Mutations in a minibinder against an EthD family reductase

Target, an EthD family reductase: MFKAVVMIKRKPGMSMEEFINYYETRHAPLGASKVPNLKRYVRHFIRPYGNAVYGADAEPPYDVLTEIWFDDQADFERGMAYLTEPETAAIIGADEEMLFDKSSIRFMLMEDHETTVPLAR

Starting binder: MKFSKEEREELAEEIEEAYPKNPGGAFDALDKIYLENGDMTPKDYVDIFHKIWKAVIEEGLDFEDLLEILK

The predicted pose of the binder on its target:
């Protein structure tokens, strides 16, 4: 399967609770309805974490990491073509204004590398 | 809701014909009316979509509120 990631900040003035509720009950169903070849659609809402070594109380640069999954890269390109059709883009764009800081939206592709754990020897 | 009364009534009739046996038909009706007419804005589309979706996840038993808003 092929994964892309979208990192986003919520609309200024919106609480995290309001953001999660809107995304899950309104925006996510709408988005899923417009990408017929989507295989997985996962939202990771971000909470700060820190300790004595790694950034206590540091505010995360984004509020959500959204994963979208497709069969392969060609299928992902077809998914993006669905999203960028003018009528679809107008519909999705109108809803994005209700929950996102639209200037913050970043689509990203990944090259995954893995270490087997626990480390042998 | 800002699109014409005629369009709202047409949409309500098509949704009633599709529901309750085919909730997907309500979304098809919305798409049809949106593409055929210039009076429904993307915001109107989104508002109706959310109401249809809410009726679907609540098993559609309270669809009357959607139809009342459309008429």
């Amino acid at each position: 399967m092929f994964k892309a990631v979208v990192m986003i900040k919520r609309k200024p003035g919106m609480s995290m609770e309001e953001f999660i509720n809107y995304y899950e009950t309104r925006h996510a169903p709408l988005g899923a309805s417009k990408v017929p070849n989507l295989k997985r659609y996962v939202r990771h809402f971000i909470r700060p974490y820190g300790n004595a070594v790694y950034g206590a109380d540091a505010e995360p640069p984004y509020d959500v990491l959204t994963e979208i999954w497709f069969d392969d890269q060609a299928d992902f390109e077809r998914g993006m073509a669905y999203l960028t059709e003018p009528e679809t883009a107008a519909i999705i764009g109108a809803d994005e204004e209700m929950l996102f800081d639209k200037s913050s939206i970043r689509f990203m592709l990944m090259e995954d590398h893995e270490t087997t754990v626990p480390l042998a020897r | 809701m800002k699109f014409s009364k005629e369009e709202r009534e047409e949409l309500a009739e098509e949704i009633e014909e599709a529901y309750p046996k085919n909730p997907g038909g309500a979304f098809d009706a919305l798409d049809k009316i949106y593409l055929e007419n210039g009076d429904m804005t993307p915001k109107d589309y989104v508002d109706i979509f959310h109401k249809i979706w809410k009726a679907v996840i609540e098993e559609g038993l309270d669809f009357e509120d959607l139809l009342e808003i459309l008429k």

All structures and binding effects described here were predicted by computation, and none was measured.

Trial 1. Binding affinity following the binder mutation F49I was predicted to be lower. Phe49, in the binder's third helix, had rested against target Pro29, Leu30 and Ser33, and with isoleucine there the binder could not be placed reliably. The smaller, branched side chain probably could not cover this patch as the ring had. The starting design remained the current lead.

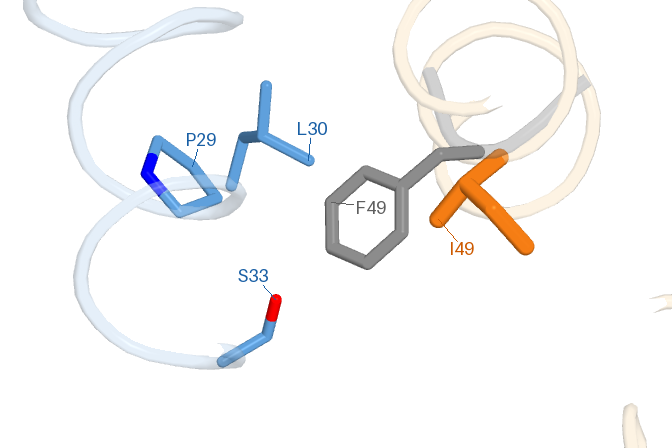
F49I laid onto the earlier design's pose beside target Pro29, Leu30 and Ser33, with the old side chain gray, the new one orange and target residues blue. In every panel, a dashed line is a polar contact in that particular model; some don't hold up in repeat predictions, and the text doesn't count them.

Trial 2. The binder with K54D was a stronger predicted hit than the current lead. Binder Lys54 had made no stable target contact, whereas Asp54 formed a salt bridge with target Arg26. Reversing the charge apparently turned a possible repulsion into an attraction, and the mutation was carried forward.

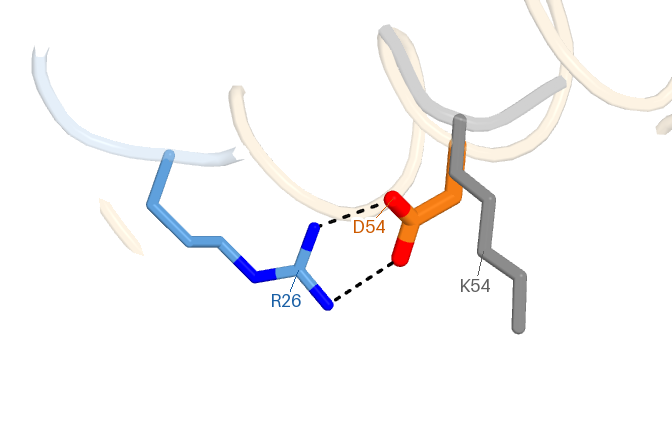
K54D beside target Arg26.

Trial 3. Set against the current lead, the D31Y/F49L/H50Y variant was predicted to bind far more weakly. Binder Asp31 had formed a salt bridge with target Lys34, binder Phe49 had covered the patch around target Leu30, and binder His50 had leaned on target Arg26. No dependable binding mode remained, and the loss could not be apportioned among the mutations.

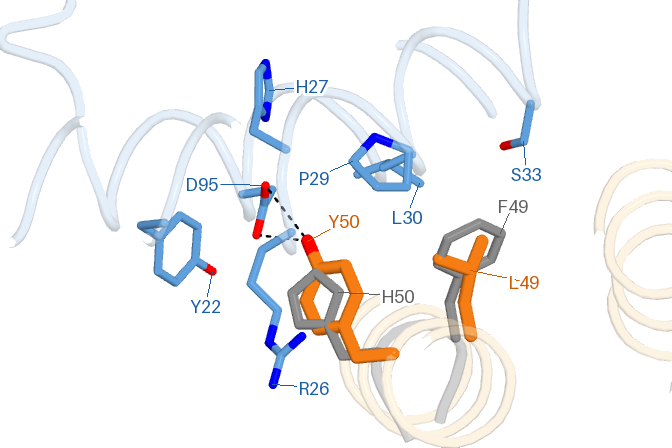
H50Y and F49L near target Arg26, Pro29, Leu30, Ser33 and Asp95.

Trial 4. For this binder, K43E hindered predicted binding. Binder Lys43 had only grazed target Ala94, and Glu43 packed against it. Closer contact was not enough, perhaps because it brought a negative charge near the target's acidic Asp95.

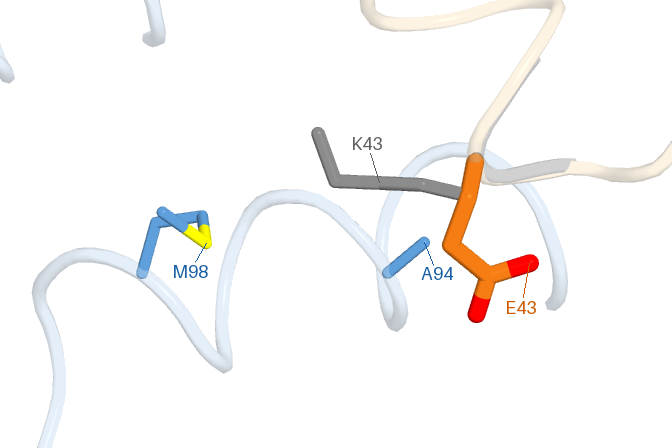
K43E beside target Ala94 and Met98.

Trial 5. K43E/D44I weakened predicted binding. Binder Glu43 again lay against target Ala94, while binder position 44 had no lasting target contact as aspartate or isoleucine. Binder Leu35 gained packing against target Glu87, but the second mutation did not rescue the first.

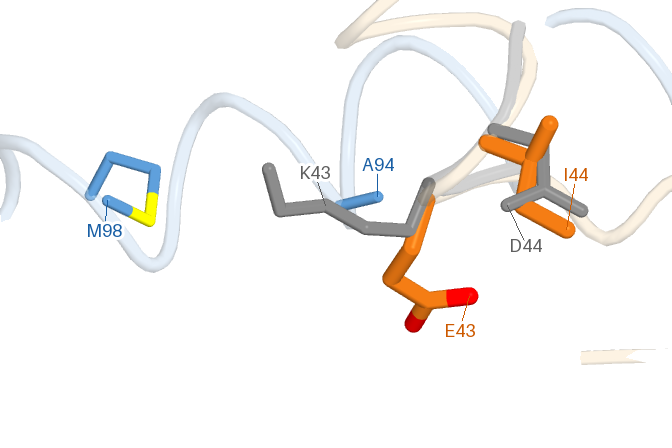
K43E/D44I with target Ala94 and Met98.

Trial 6. All told, the F49V/H50F variant was predicted to bind the target much more weakly. It yielded no reliable complex. Valine presumably fell short of target Pro29, Leu30 and Ser33, and phenylalanine removed a polar ring from beside target Arg26, although neither effect was isolated.

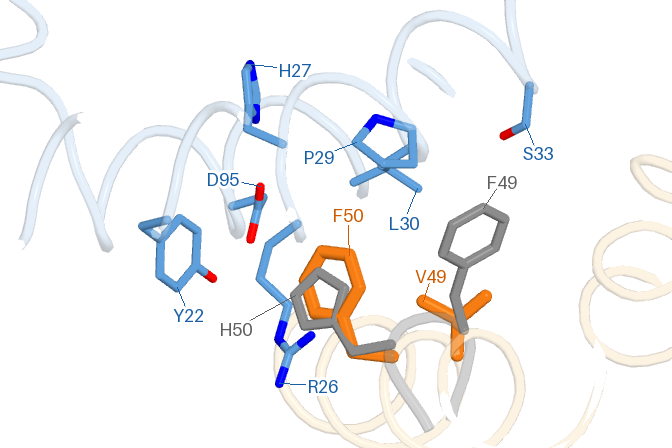
H50F and F49V near target Arg26, Pro29, Leu30, Ser33 and Asp95.

Trial 7. Computed affinity following L35K/G60K turned out higher. Binder Leu35 had no persistent target contact in the current lead, whereas Lys35 brushed target Glu87; binder loop position 60 stayed out of contact. A loose attraction between opposite charges may have helped, but neither mutation was tried alone. Both were kept.

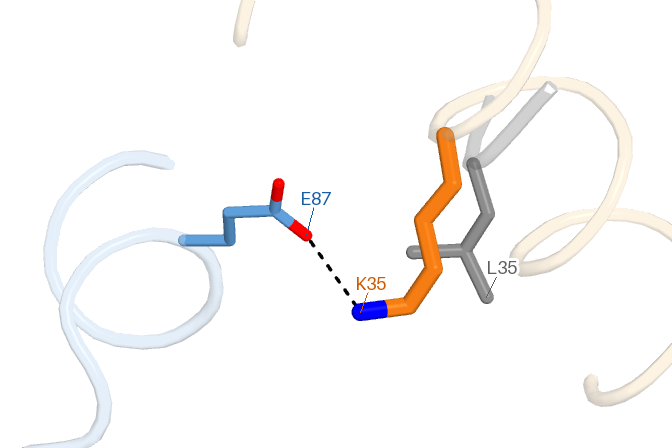
L35K beside target Glu87.

Trial 8. The binder with F3L/E16A/K71Q was modelled as a stronger hit than the current lead. These binder positions, in the terminal loops and first helix, held no stable target contact before or after, so the contacts did not explain the gain. All three mutations were carried forward.

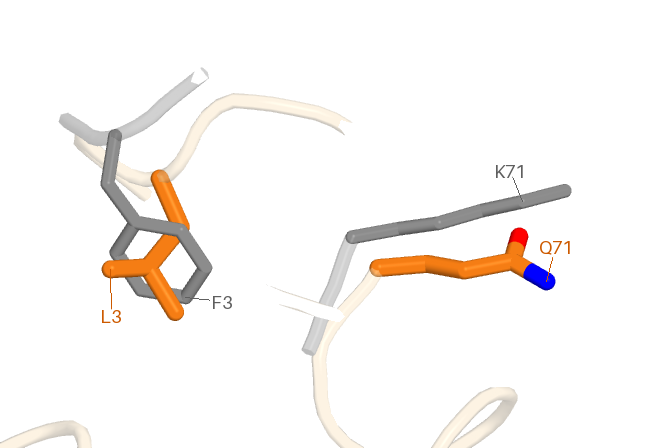
F3L and K71Q, with no target residue close enough to be drawn.

Trial 9. The D47E variant and the current lead were predicted to bind about equally. Although binder position 47 lay in the third helix, neither aspartate nor the longer glutamate steadily engaged the target. The mutation was not retained.

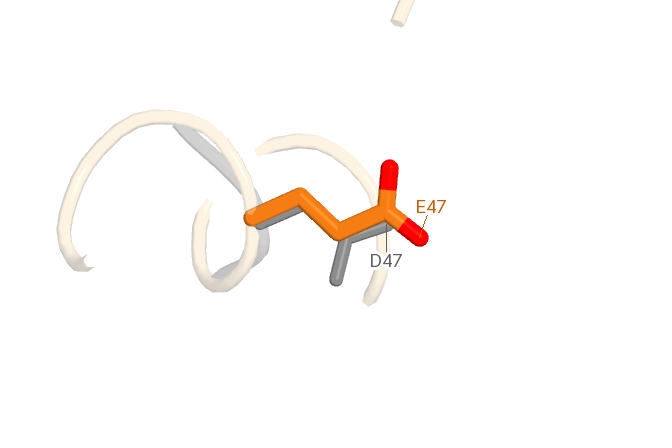
D47E, with no target residue close enough to be drawn.

Trial 10. For this binder, D54I greatly hindered predicted binding. The salt bridge from binder Asp54 to target Arg26 disappeared, and isoleucine made no lasting contact in its place. Together with trial 2, this suggested that the negative charge itself mattered, beyond removal of the original lysine.

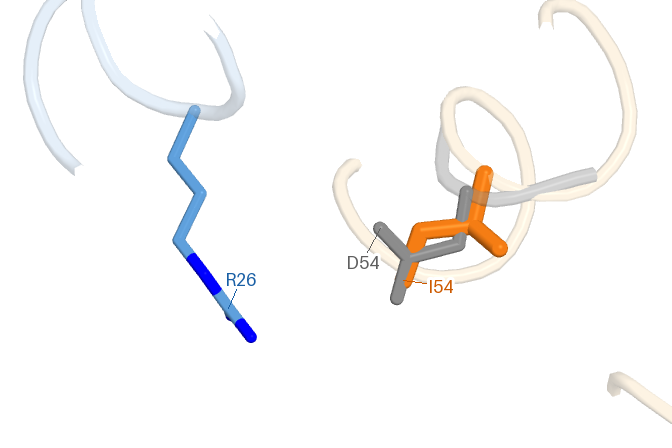
D54I beside target Arg26.

Trial 11. H50N weakened computed binding. Binder His50 had packed against target Arg26 and hydrogen-bonded to target Asp95. Asn50 kept the packing but lost the hydrogen bond, and binder Val46 lost its contact with target Ile91. Asparagine, although polar, was probably too short to link the two target helices.

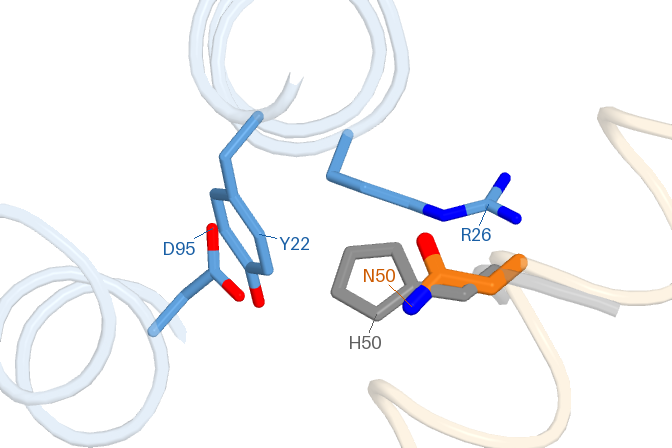
H50N among target Tyr22, Arg26 and Asp95.

Trial 12. Overall, the I57M variant was predicted to bind the target about as well as the current lead. Binder Met57 reached target Thr25, which Ile57 had not steadily touched. The added contact brought no evident benefit, possibly because ordering a flexible side chain offset it, and isoleucine stayed.

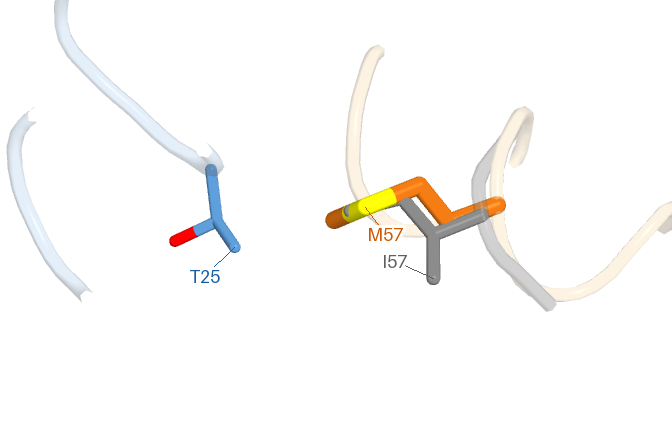
I57M beside target Thr25.

Trial 13. Predicted affinity following F49V/I57S was far lower, and the binder found no well-defined position on the target. Binder Ile57 had made no stable target contact, so loss of the Phe49 ring from target Pro29, Leu30 and Ser33 was the likelier cause, though serine may have contributed.

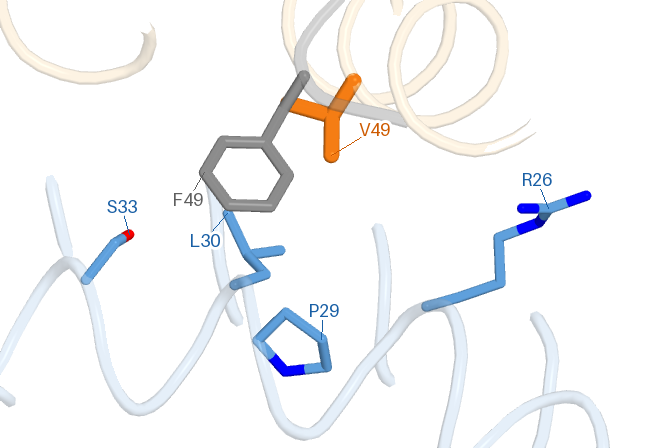
F49V near target Arg26, Pro29, Leu30 and Ser33.

Trial 14. The binder with Y34H/K35Y was a weaker predicted hit than the current lead. In the binder's second helix, Tyr34 had rested on target Ile91, whereas His34 packed against target Glu87 and hydrogen-bonded to it. Binder Tyr35 lost the light contact that lysine had made with that glutamate. The new hydrogen bond seemingly did not repay the loss of hydrophobic packing, positive charge or both.

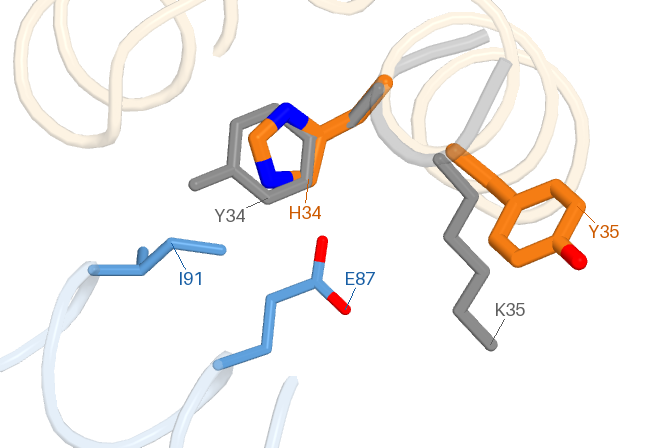
Y34H/K35Y beside target Glu87 and Ile91.

Trial 15. Compared with the current lead, the K43E/L66I variant was expected to bind more weakly. Binder Lys43 had skimmed target Ala94 and Met98, while Glu43 settled against Ala94. Position 66, in the binder's fourth helix, stayed off the target. The result resembled that of K43E alone.

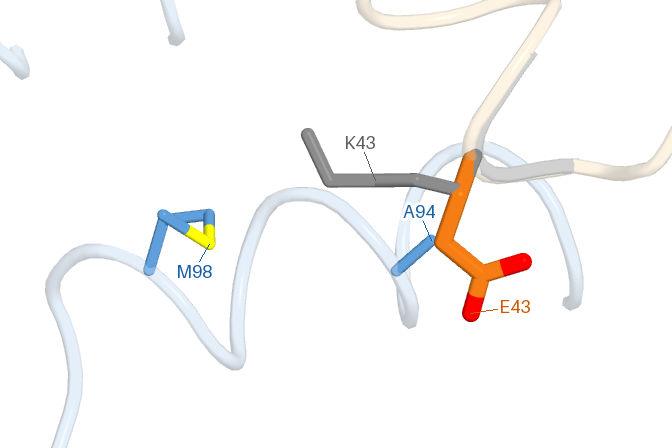
K43E near target Ala94 and Met98.

Trial 16. For this binder, A55G/E59G helped predicted binding. Neither position, in the binder's third helix and the following loop, made steady target contact before or after, so their contacts offered no explanation. Both glycines entered the current lead.

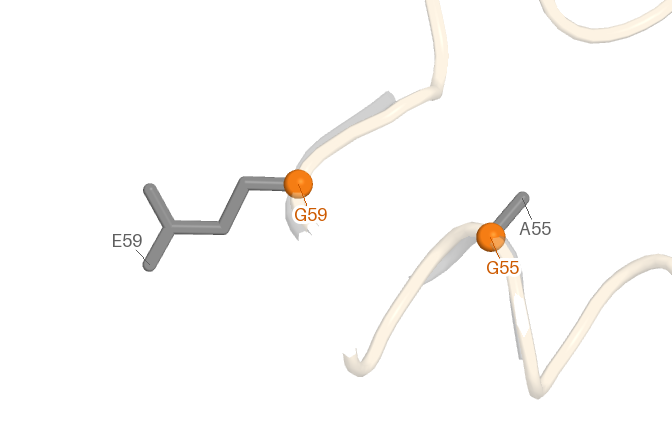
A55G/E59G, with no target residue close enough to be drawn.

Trial 17. P42M/H50Y/I57S sharply weakened predicted binding and left the bound arrangement uncertain. Binder Pro42 had sat against target Ala90 and Ile91, binder His50 had hydrogen-bonded to target Arg26 and Asp95, and binder Ile57 had by now come to rest on target Thr25. Larger residues at 42 and 50 may have crowded the interface, and serine offered less packing surface, but these effects were not separated.

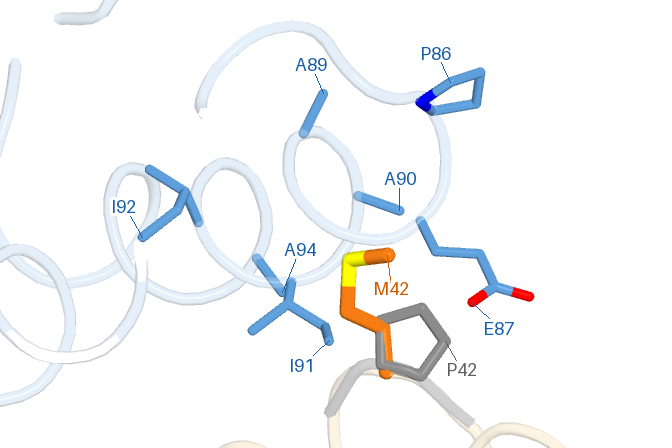
P42M laid onto the earlier design's pose, near target Glu87, Ala90, Ile91 and Ala94.

Trial 18. All told, the D31E/Y45F/F49D variant was predicted to bind the target far more weakly, and no trustworthy complex emerged. Binder Asp31 and Tyr45 had held target Lys34 through a salt bridge and a hydrogen bond, respectively. The mutations lengthened the acid, removed the tyrosine hydroxyl and put a charge where binder Phe49 had met nonpolar target Pro29 and Leu30. Any of these could have contributed.

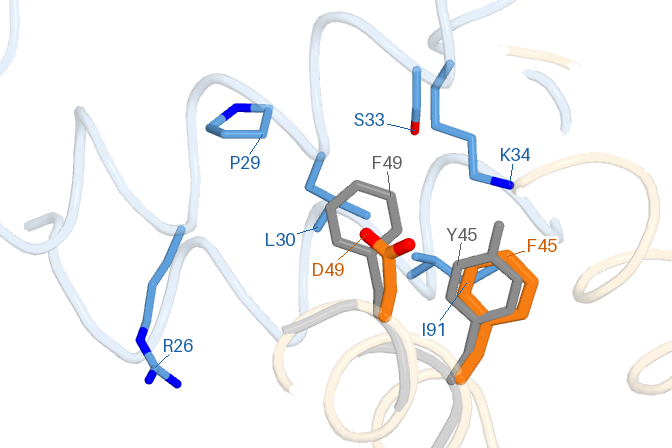
F49D and Y45F laid onto the earlier design's pose, near target Pro29, Leu30, Ser33, Lys34 and Ile91.

Trial 19. Computed affinity following F49V/H50W turned out much lower, and the binder could not be positioned with confidence. Valine probably left target Pro29, Leu30 and Ser33 poorly covered, while tryptophan may have been too bulky to replace binder His50 between target Arg26 and Asp95. The current lead was unchanged.

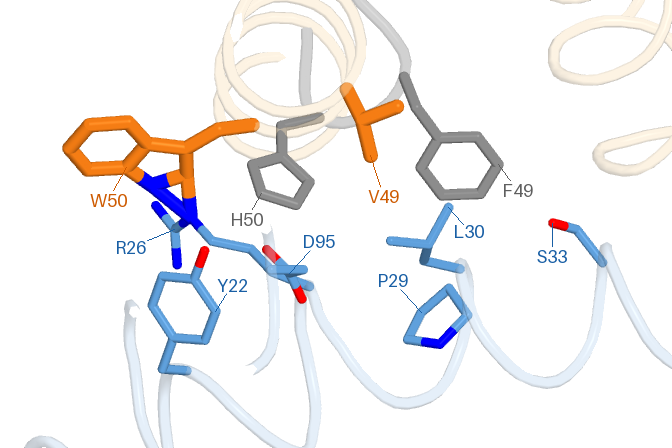
H50W and F49V near target Arg26, Pro29, Leu30, Ser33 and Asp95.

The best design overall came from trial 16 and carried F3L/E16A/L35K/K54D/A55G/E59G/G60K/K71Q. It was predicted to bind far better than the starting design, through a confidently modelled interface.

Final binder: MKLSKEEREELAEEIAEAYPKNPGGAFDALDKIYKENGDMTPKDYVDIFHKIWDGVIEGKLDFEDLLEILQ

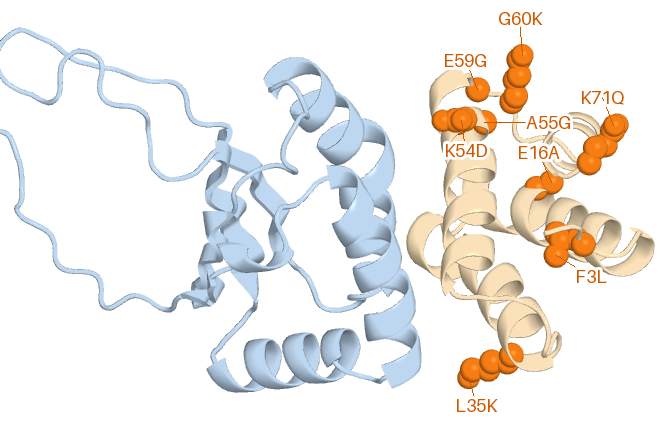
The whole final complex, with the target pale blue, the binder pale orange and side chains that differ from the start shown as orange spheres.

The predictions favored a binder that covered the target's nonpolar helical surface and paired with the charges around it. Binder Phe49 lay on target Pro29, Leu30 and Ser33, with binder Trp53 and Ile57 extending the packing over target Pro29 and Thr25. Binder Tyr34, Pro42, Tyr45 and Val46 surrounded target Ile91, and binder Asp31 and Tyr45 held target Lys34, although none of these five binder residues was varied alone. Single mutations gave the clearest preferences in the binder: an aromatic ring at 49, a histidine at 50 able to reach target Arg26 and Asp95, and an acid at 54 facing target Arg26. Lysine at binder position 35, near target Glu87, was favored only as part of a pair.

The predictions disfavored smaller residues at binder position 49, glutamate at 43, asparagine at 50 and loss of the acid at 54. Larger aromatics at 50 also fared poorly, though always alongside other mutations. An added contact did not by itself ensure better predicted binding, and the favored designs all kept the central aromatic packing and its polar partners intact.